The target was PEP-dependent phosphotransferase enzyme III from Gammaproteobacteria.

Target sequence: MELEEQVMGIIINAGQSRSLCYEALHAAKAGDFATADAKMQEAAHYSREAHLVQTQLIEADEGEGKTKMTLVMVHAQDHLMTSILAKELIAELIAIYRAQPLHA

Starting minibinder sequence: SRLLRLVRRQFEELARRVAGDPAKREAVRRKGRKLAKNIKLIQKGDNPYAKDQLREVIRIYFALLRGRVASDDPGLARLIRRFSAEAVAAVQ

A model of the two together, with the target as the first chain:
């Protein structure tokens, strides 16, 4: 019961983080770095919420397989890890756009 | 949104379909509320990833519902699959 909600929460929050990172990058490409920064801050919030739930699930499992592993659980972990990587890479891309002379 | 109105109508119909089983009715209503909340959140995004996520989330919620309430009811399982396909097709 609570496990299913936790797993869906990871998927939703990781997805929100990735969606906001996409929008932040596009704002940066347009030279709107205030919007890019705000979107990245909001993305970080969702990323932290998803990561907290992952930590709770790991703690409840105790490394003993106490948590039933389903395909949606595996899928949630993929979403979390790919969203973290996307956020890190997009932060670097925004830094590149911020340094470009075109917007100076 | 049109998607949100469609999904709300679908879950109202599903709740009526299982009205004779209070546990199934509550499961339907709870998942319907959660899906509706998440549709509203995801639809705030204006990007192709948000649309792909919305289609995926719809499929997952209907699949989880089907496993919870329809494992012993093939007619209900078919209805849930049809509603899932309709909602996914409605993502614009």
């Amino acid at each position: 019961m609570e496990l299913e909600e936790q797993v869906m929460g990871i998927i939703i929050n990781a997805g929100q983080s990735r969606s906001l990172c996409y929008e932040a990058l596009h704002a940066a490409k347009a030279g709107d770095f205030a919007t890019a920064d705000a979107k990245m801050q909001e993305a970080a919030h969702y990323s932290r919420e998803a990561h907290l739930v992952q930590t709770q699930l790991i703690e409840a499992d105790e490394g003993e397989g106490k948590t039933k592993m389903t395909l949606v659980m595996v899928h949630a972990q993929d979403h979390l890890m790919t969203s973290i990587l996307a956020k890190e890479l997009i932060a670097e891309l925004i830094a590149i756009y911020r340094a470009q002379p075109l917007h100076a | 949104s049109r998607l949100l109105r469609l999904v709300r109508r679908q879950f109202e119909e599903l709740a009526r379909r299982v009205a004779g089983d209070p546990a199934k009715r509550e499961a339907v209503r709870r998942k319907g509320r959660k899906l509706a909340k998440n549709i509203k959140l995801i639809q705030k995004g204006d990007n192709p990833y948000a649309k792909d996520q919305l289609r995926e989330v719809i499929r997952i919620y209907f699949a989880l519902l089907r496993g919870r309430v329809a494992s012993d009811d093939p007619g209900l399982a078919r209805l849930i699959r049809r509603f899932s396909a309709e909602a996914v097709a409605a993502v614009q």

All structures and binding outcomes described here were computational predictions, not measurements.

The first step changed binder Asn38 to Gln and Ala50 to Leu, and predicted binding was much weaker. Asn38 had rested against target Ile12, while Ala50 had only grazed target Ser19. The altered binder could not be placed reliably, so its contacts were unknown. Both substitutions added bulk, and either may have crowded the interface.

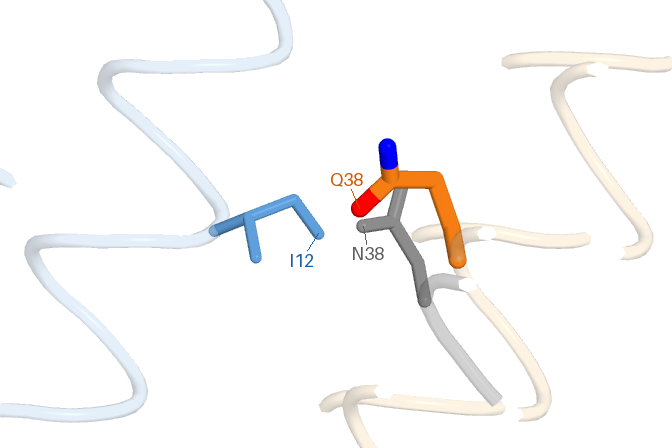
Binder Asn38 to Gln is shown beside target Ile12, with the old side chain in gray, the new one in orange and the target residue in blue. These views use one predicted model apiece and draw its polar contacts as dashes; the text counts only contacts that most of the models share.

The second step, again on the starting design, combined Asn47 to Glu, Gln53 to Leu and Val57 to Tyr. Predicted affinity was far lower, and no dependable binding arrangement emerged. Asn47 had hydrogen-bonded to target Ser19 and Glu23, Gln53 had bonded to the backbone of target Ile11, and Val57 had touched target Ile12. A negative charge beside Glu23, a lost backbone bond and an oversized ring were all plausible causes.

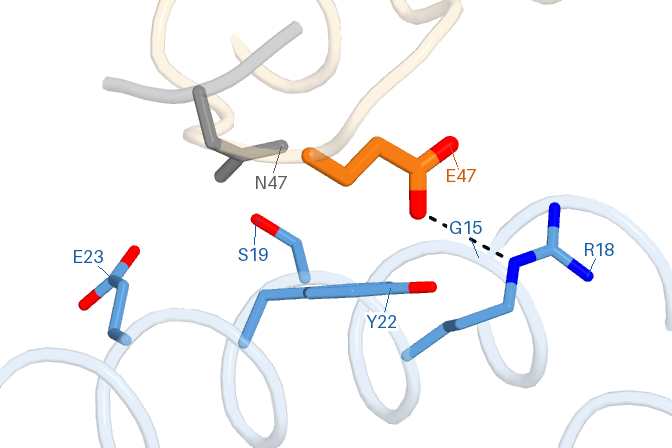
Binder Asn47 to Glu is shown with target Gly15, Arg18, Ser19, Tyr22 and Glu23.

Changing Lys34 to Gln and Tyr49 to Arg made the design much less likely to bind, by the model. Lys34 had lain against target Glu5, and Tyr49 across target Gly15, Arg18 and Ser19. The new complex was too uncertain to interpret, but removing a positive charge near Glu5 and adding one near Arg18 could both have been costly.

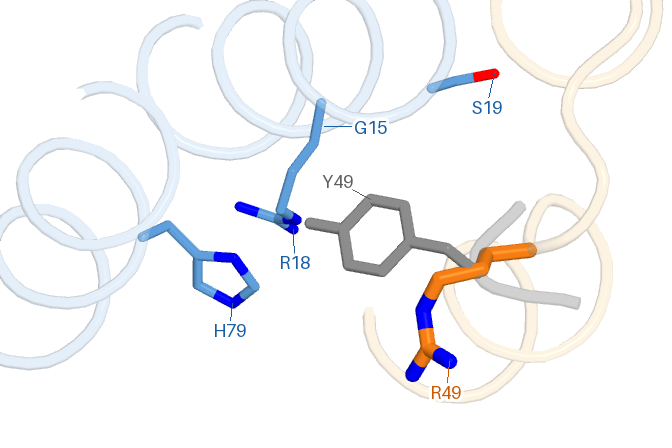
Binder Tyr49 to Arg is shown with target Gly15, Arg18, Ser19 and His79.

The fourth step changed Arg17 to Tyr, Tyr61 to Arg and Leu64 to Phe, and the design was predicted to bind more tightly. Arg61 retained the tyrosine's contact with target Met8 and added salt bridges to target Glu4 and Glu5, while binder Arg68 lost its bridge to Glu4. Leu64 had touched Glu4 and Met8, whereas Phe64 reached Glu4, Val7 and Val72. Binder Val57 also gained contact with Met8. Arginine appeared to suit the acidic pair, and the phenyl ring the neighboring nonpolar patch. Position 17 made no consistent target contact in either form. This design became the incumbent, the best so far and the basis for further substitutions.

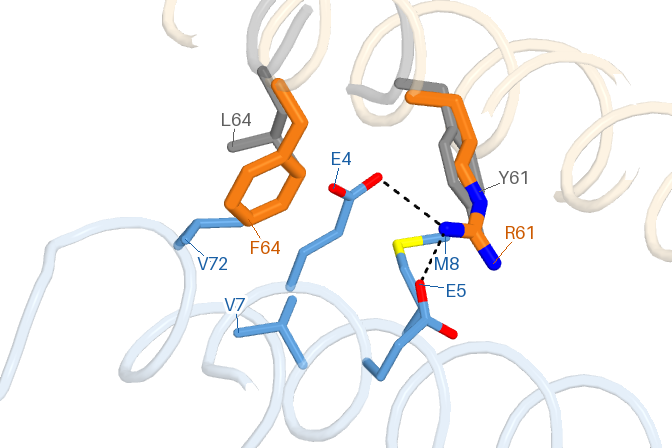
Binder Leu64 to Phe and Tyr61 to Arg are shown with target Glu4, Glu5, Val7, Met8 and Val72.

The fifth step returned Arg61 to Tyr and Phe64 to Leu, and predicted affinity was lower. Position 61 lost both salt bridges and position 64 lost the two target valines, although binder Arg68 recovered its bridge to Glu4. Because Tyr17 stayed in place, the comparison supported a benefit from Arg61 and Phe64 as a pair, without dividing it between them.

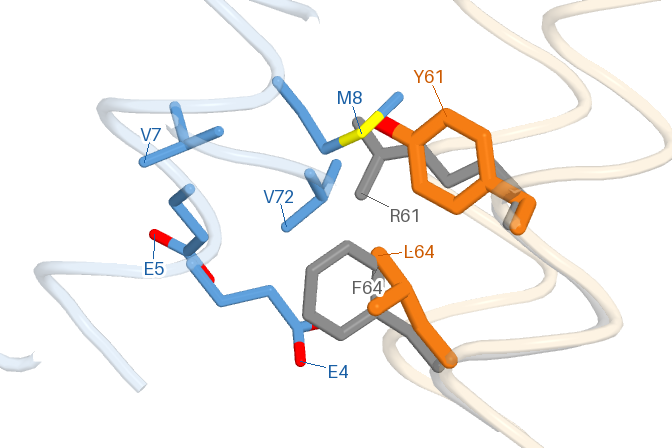
Binder Phe64 to Leu and Arg61 to Tyr are shown with target Glu4, Glu5, Val7, Met8 and Val72.

In the binder's second helix, Asn38 to Ser with Leu41 to Gly was computed to be highly unfavorable. Ser38 scarcely reached target Ile12, and Gly41 lost the leucine's packing against target Gln16. Farther along, binder Asp46 lost a backbone hydrogen bond to target Glu23. The shorter residues probably left this surface poorly covered, and glycine may also have loosened the helix.

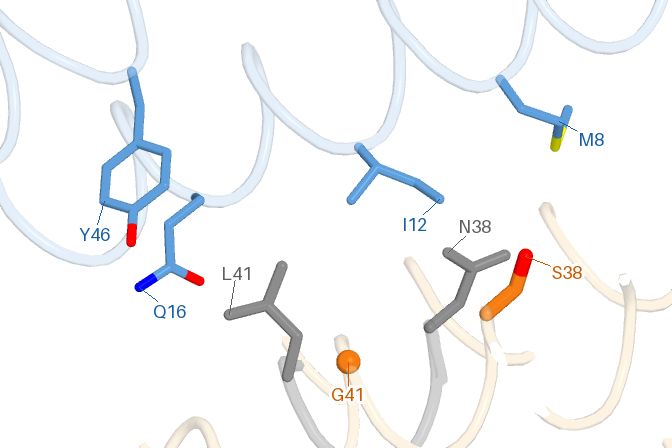
Binder Leu41 to Gly and Asn38 to Ser are shown with target Met8, Ile12, Gln16 and Tyr46.

With Arg30 to Lys and Leu41 to Glu, the design was predicted to bind more weakly than the incumbent. Neither residue at position 30 engaged the target consistently. Glu41 only brushed target Ile12 and Gln16, where leucine had fitted against Gln16, and binder Phe64 lost target Val7. Replacing a nonpolar side chain with a charged one at position 41 seemed the likelier cause, although it was not tested alone.

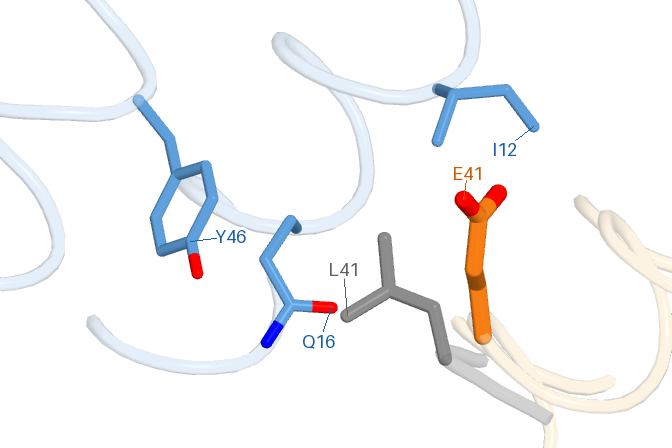
Binder Leu41 to Glu is shown with target Ile12, Gln16 and Tyr46.

The eighth step, Ala50 to Glu and Glu56 to Gln, gave much weaker predicted binding. Gln56 preserved the hydrogen bonds to target His75 and His79 but no longer packed against His75, and Glu50 lost the alanine's faint contact with target Ser19. Binder Asn47 also let go of target Tyr22 and Glu23. Glutamate at position 50 may have disturbed the adjacent loop, or the histidines may have preferred an acidic partner.

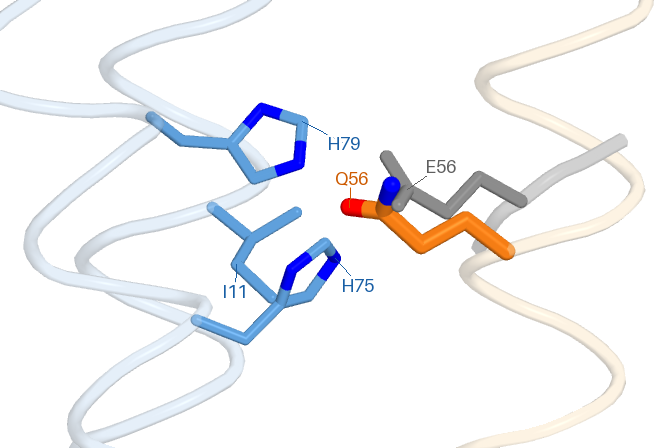
Binder Glu56 to Gln is shown with target Ile11, His75 and His79.

Arg30 to Lys was then paired with Glu56 to Ser, and predicted affinity was lower. Position 30 again had no stable contact. Ser56 hydrogen-bonded to target His75 but lost the packing against it and the bond to His79, consistent with a shorter reach. Binder Asn47 and Pro48 both lost target Tyr22, and Asn47 its bond to Glu23. New nonpolar contacts elsewhere apparently did not compensate.

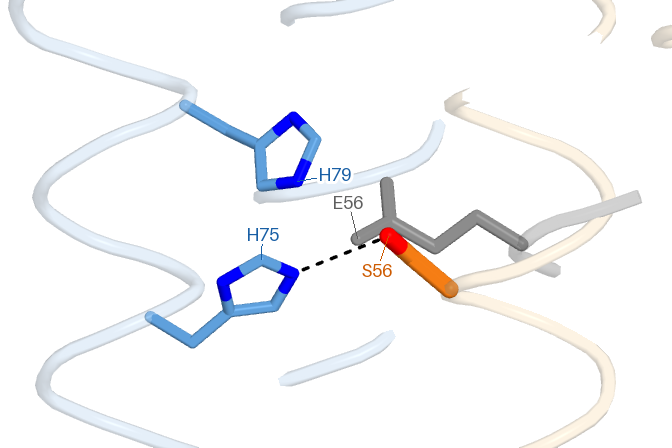
Binder Glu56 to Ser is shown with target His75 and His79.

The tenth step changed Gly45 to Arg and Gln53 to Asn, and predicted binding was stronger. The loop glycine had hardly met the target, whereas Arg45 lay against target Ser19 and Leu20 and formed salt bridges with target Glu23 and Glu42, despite the nearby positive charge of target Lys39. Asn53 stayed against target Gly15 and restored the bond to the Ile11 backbone, which Gln53 had made at the start but lacked in the incumbent. Either the arginine's reach or the shorter amide's fit could have helped, and both were carried forward.

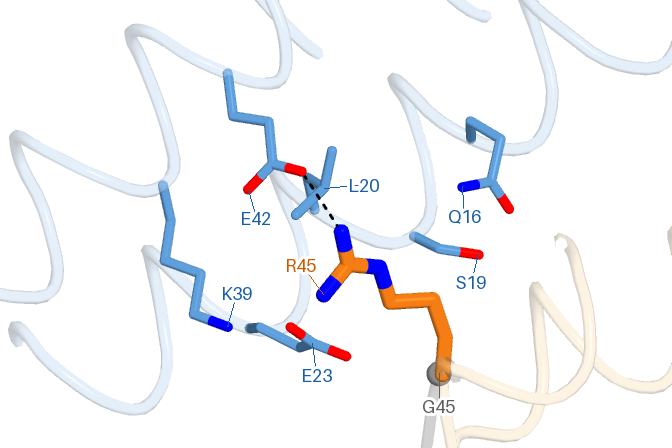
Binder Gly45 to Arg is shown with target Gln16, Ser19, Leu20, Glu23, Lys39 and Glu42.

On this new incumbent, Asn38 to Tyr with Tyr49 to Arg was computed to be unfavorable. Tyr38 kept target Ile12, reached Met8 and hydrogen-bonded to Glu5. Arg49 still lay against target Arg18 and Tyr22, but brought its positive charge close to that of Arg18. Repulsion may have outweighed the added contacts, a reading that also fitted the third step, though neither step isolated Arg49.

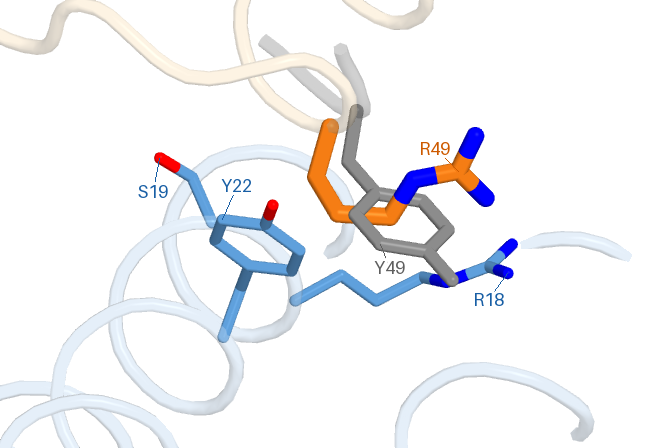
Binder Tyr49 to Arg is shown with target Arg18, Ser19 and Tyr22.

The twelfth step changed Phe62 to Leu and Ala63 to Arg, and predicted affinity was higher. Neither position had a persistent target contact before or after. Elsewhere, binder Asn47 regained a hydrogen bond to target Ser19, and Val57 lost its contact with target Met8. These small shifts did not clearly explain the gain. Both substitutions joined the incumbent.

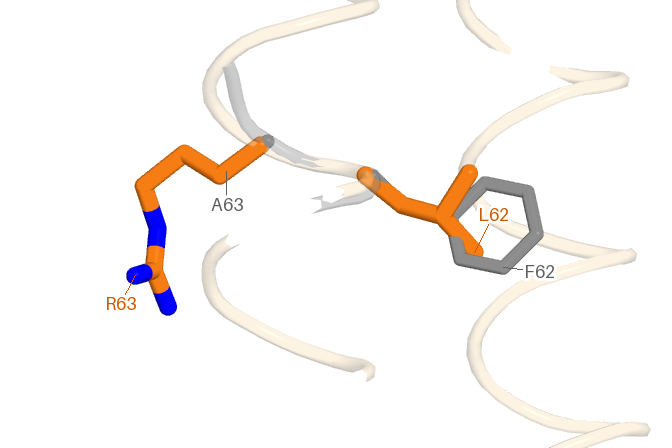
Binder Phe62 to Leu and Ala63 to Arg are shown, with no target residue close enough to be drawn.

Changing Ile60 to Tyr, Arg61 to Gln and Phe64 to Val gave a design predicted to bind far more weakly. Tyr60 added target Glu4 and Val7 to the isoleucine's contacts with Met8 and Val72. However, Gln61 retained only Met8, losing the salt bridges to Glu4 and Glu5, and Val64 no longer reached target Leu3 or Val72. As in the fifth step, losing the charge and the ring together was a plausible cause, although the bulk of Tyr60 may have contributed.

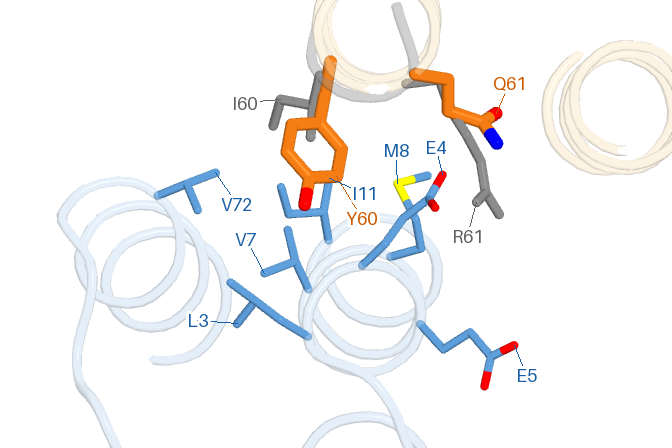
Binder Ile60 to Tyr and Arg61 to Gln are shown with target Leu3, Glu4, Glu5, Val7, Met8, Ile11 and Val72.

Glu56 to Asp with Ile60 to Leu left predicted binding essentially unchanged. Asp56 both hydrogen-bonded to and rested against target His75, as the incumbent's glutamate did. Leu60 kept target Met8 but lost Val72, while binder Val57 regained Met8 and Phe64 shifted from target Leu3 to Val7. These positions seemed to tolerate a change of shape when their acidic and aliphatic characters were preserved. The incumbent was retained.

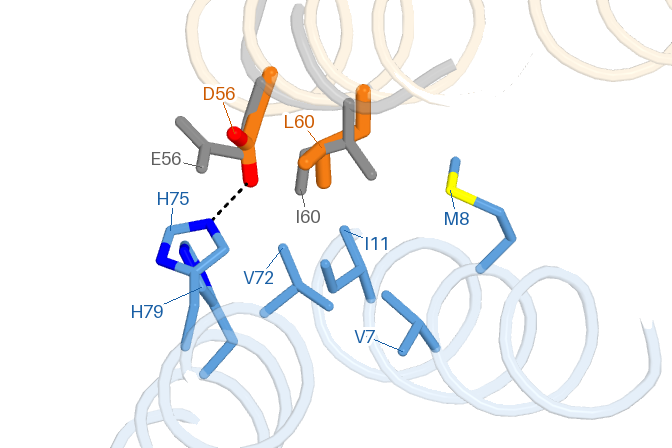
Binder Ile60 to Leu and Glu56 to Asp are shown with target Val7, Met8, Ile11, Val72, His75 and His79.

The fifteenth step, Ile42 to Asn and Ala50 to His, made the design much less likely to bind, by the model. Both positions were at the margin of the interface before and after, yet binder Asn38 lost its packing against target Ile12, and Leu41 against target Gln16. The effect was perhaps indirect, with a polar residue at 42 or a larger one at 50 unseating the second helix.

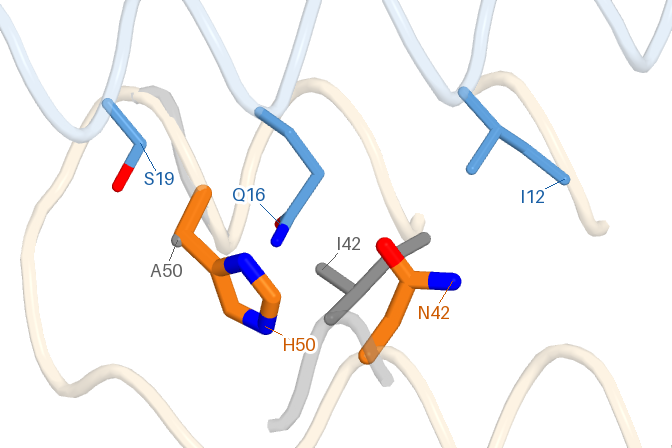
Binder Ala50 to His and Ile42 to Asn are shown with target Ile12, Gln16 and Ser19.

The sixteenth step changed Leu41 to Tyr and Asp46 to Tyr, and predicted binding was weaker. Tyr41 kept target Gln16, added Ile12 and hydrogen-bonded to the target's own Tyr46. Binder position 46 only skimmed target Glu23 in either form. Binder Asn53 lost its bond to the backbone of target Ile11, which may have offset the new contacts, but the cause remained uncertain.

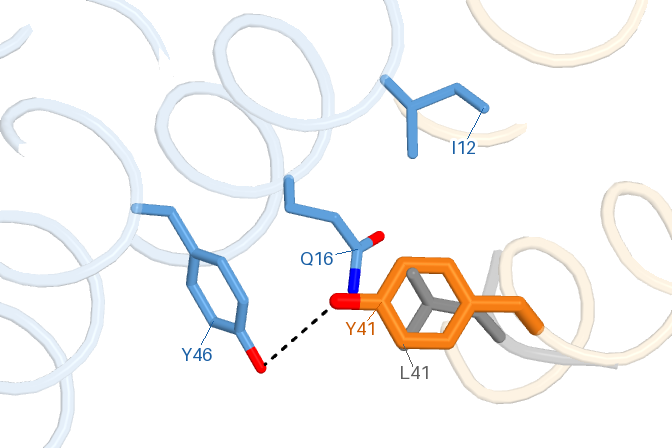
Binder Leu41 to Tyr is shown with target Ile12, Gln16 and Tyr46.

The best design overall was the incumbent from the twelfth step, which had a confidently modelled interface and much stronger predicted binding than the start. It carried Arg17 to Tyr, Gly45 to Arg, Gln53 to Asn, Tyr61 to Arg, Phe62 to Leu, Ala63 to Arg and Leu64 to Phe.

Final sequence: SRLLRLVRRQFEELARYVAGDPAKREAVRRKGRKLAKNIKLIQKRDNPYAKDNLREVIRIRLRFLRGRVASDDPGLARLIRRFSAEAVAAVQ

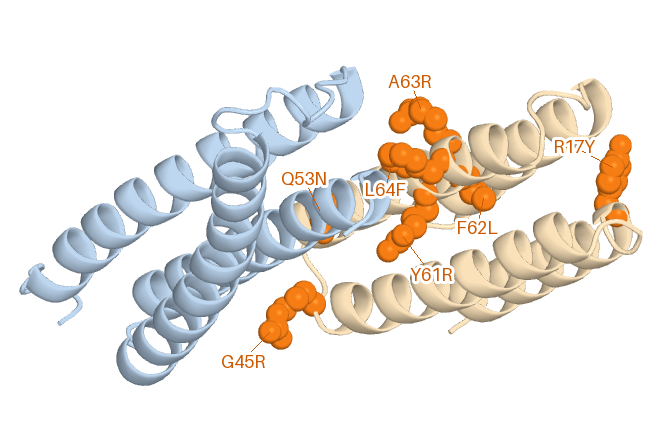
The whole final complex is shown with the target in pale blue, the binder in pale orange and the side chains that differ from the start as orange spheres.

Taken together, the predictions favored a binder that matched the target's acidic patches with positive charge and covered the nonpolar surface beside them. The best-supported feature was the pair of Arg61, facing target Glu4 and Glu5, and Phe64, near target Leu3, Val7 and Val72. The favored designs also had aliphatic residues at 57 and 60 against target Ile12 and Met8, an acid at 56 for His75, and an amide at 53 for the Ile11 backbone. Around the binder's loop, Arg45 reached target Glu42, Asn47 bonded to Ser19 and Glu23, and Pro48 and Tyr49 covered Tyr22. Binder Asn38 and Leu41 seated the second helix against target Ile12 and Gln16.

The predictions disfavored designs with arginine at binder position 49, an acid at 47, a neutral residue at 56, larger residues in place of Ala50, or Gly, Glu or Tyr in place of Leu41. Each of these warnings rested on combined substitutions. Tyrosines at 38, 41 and 60 all gained contacts in designs with lower predicted affinity, so added contact alone was a poor guide to what this target favored.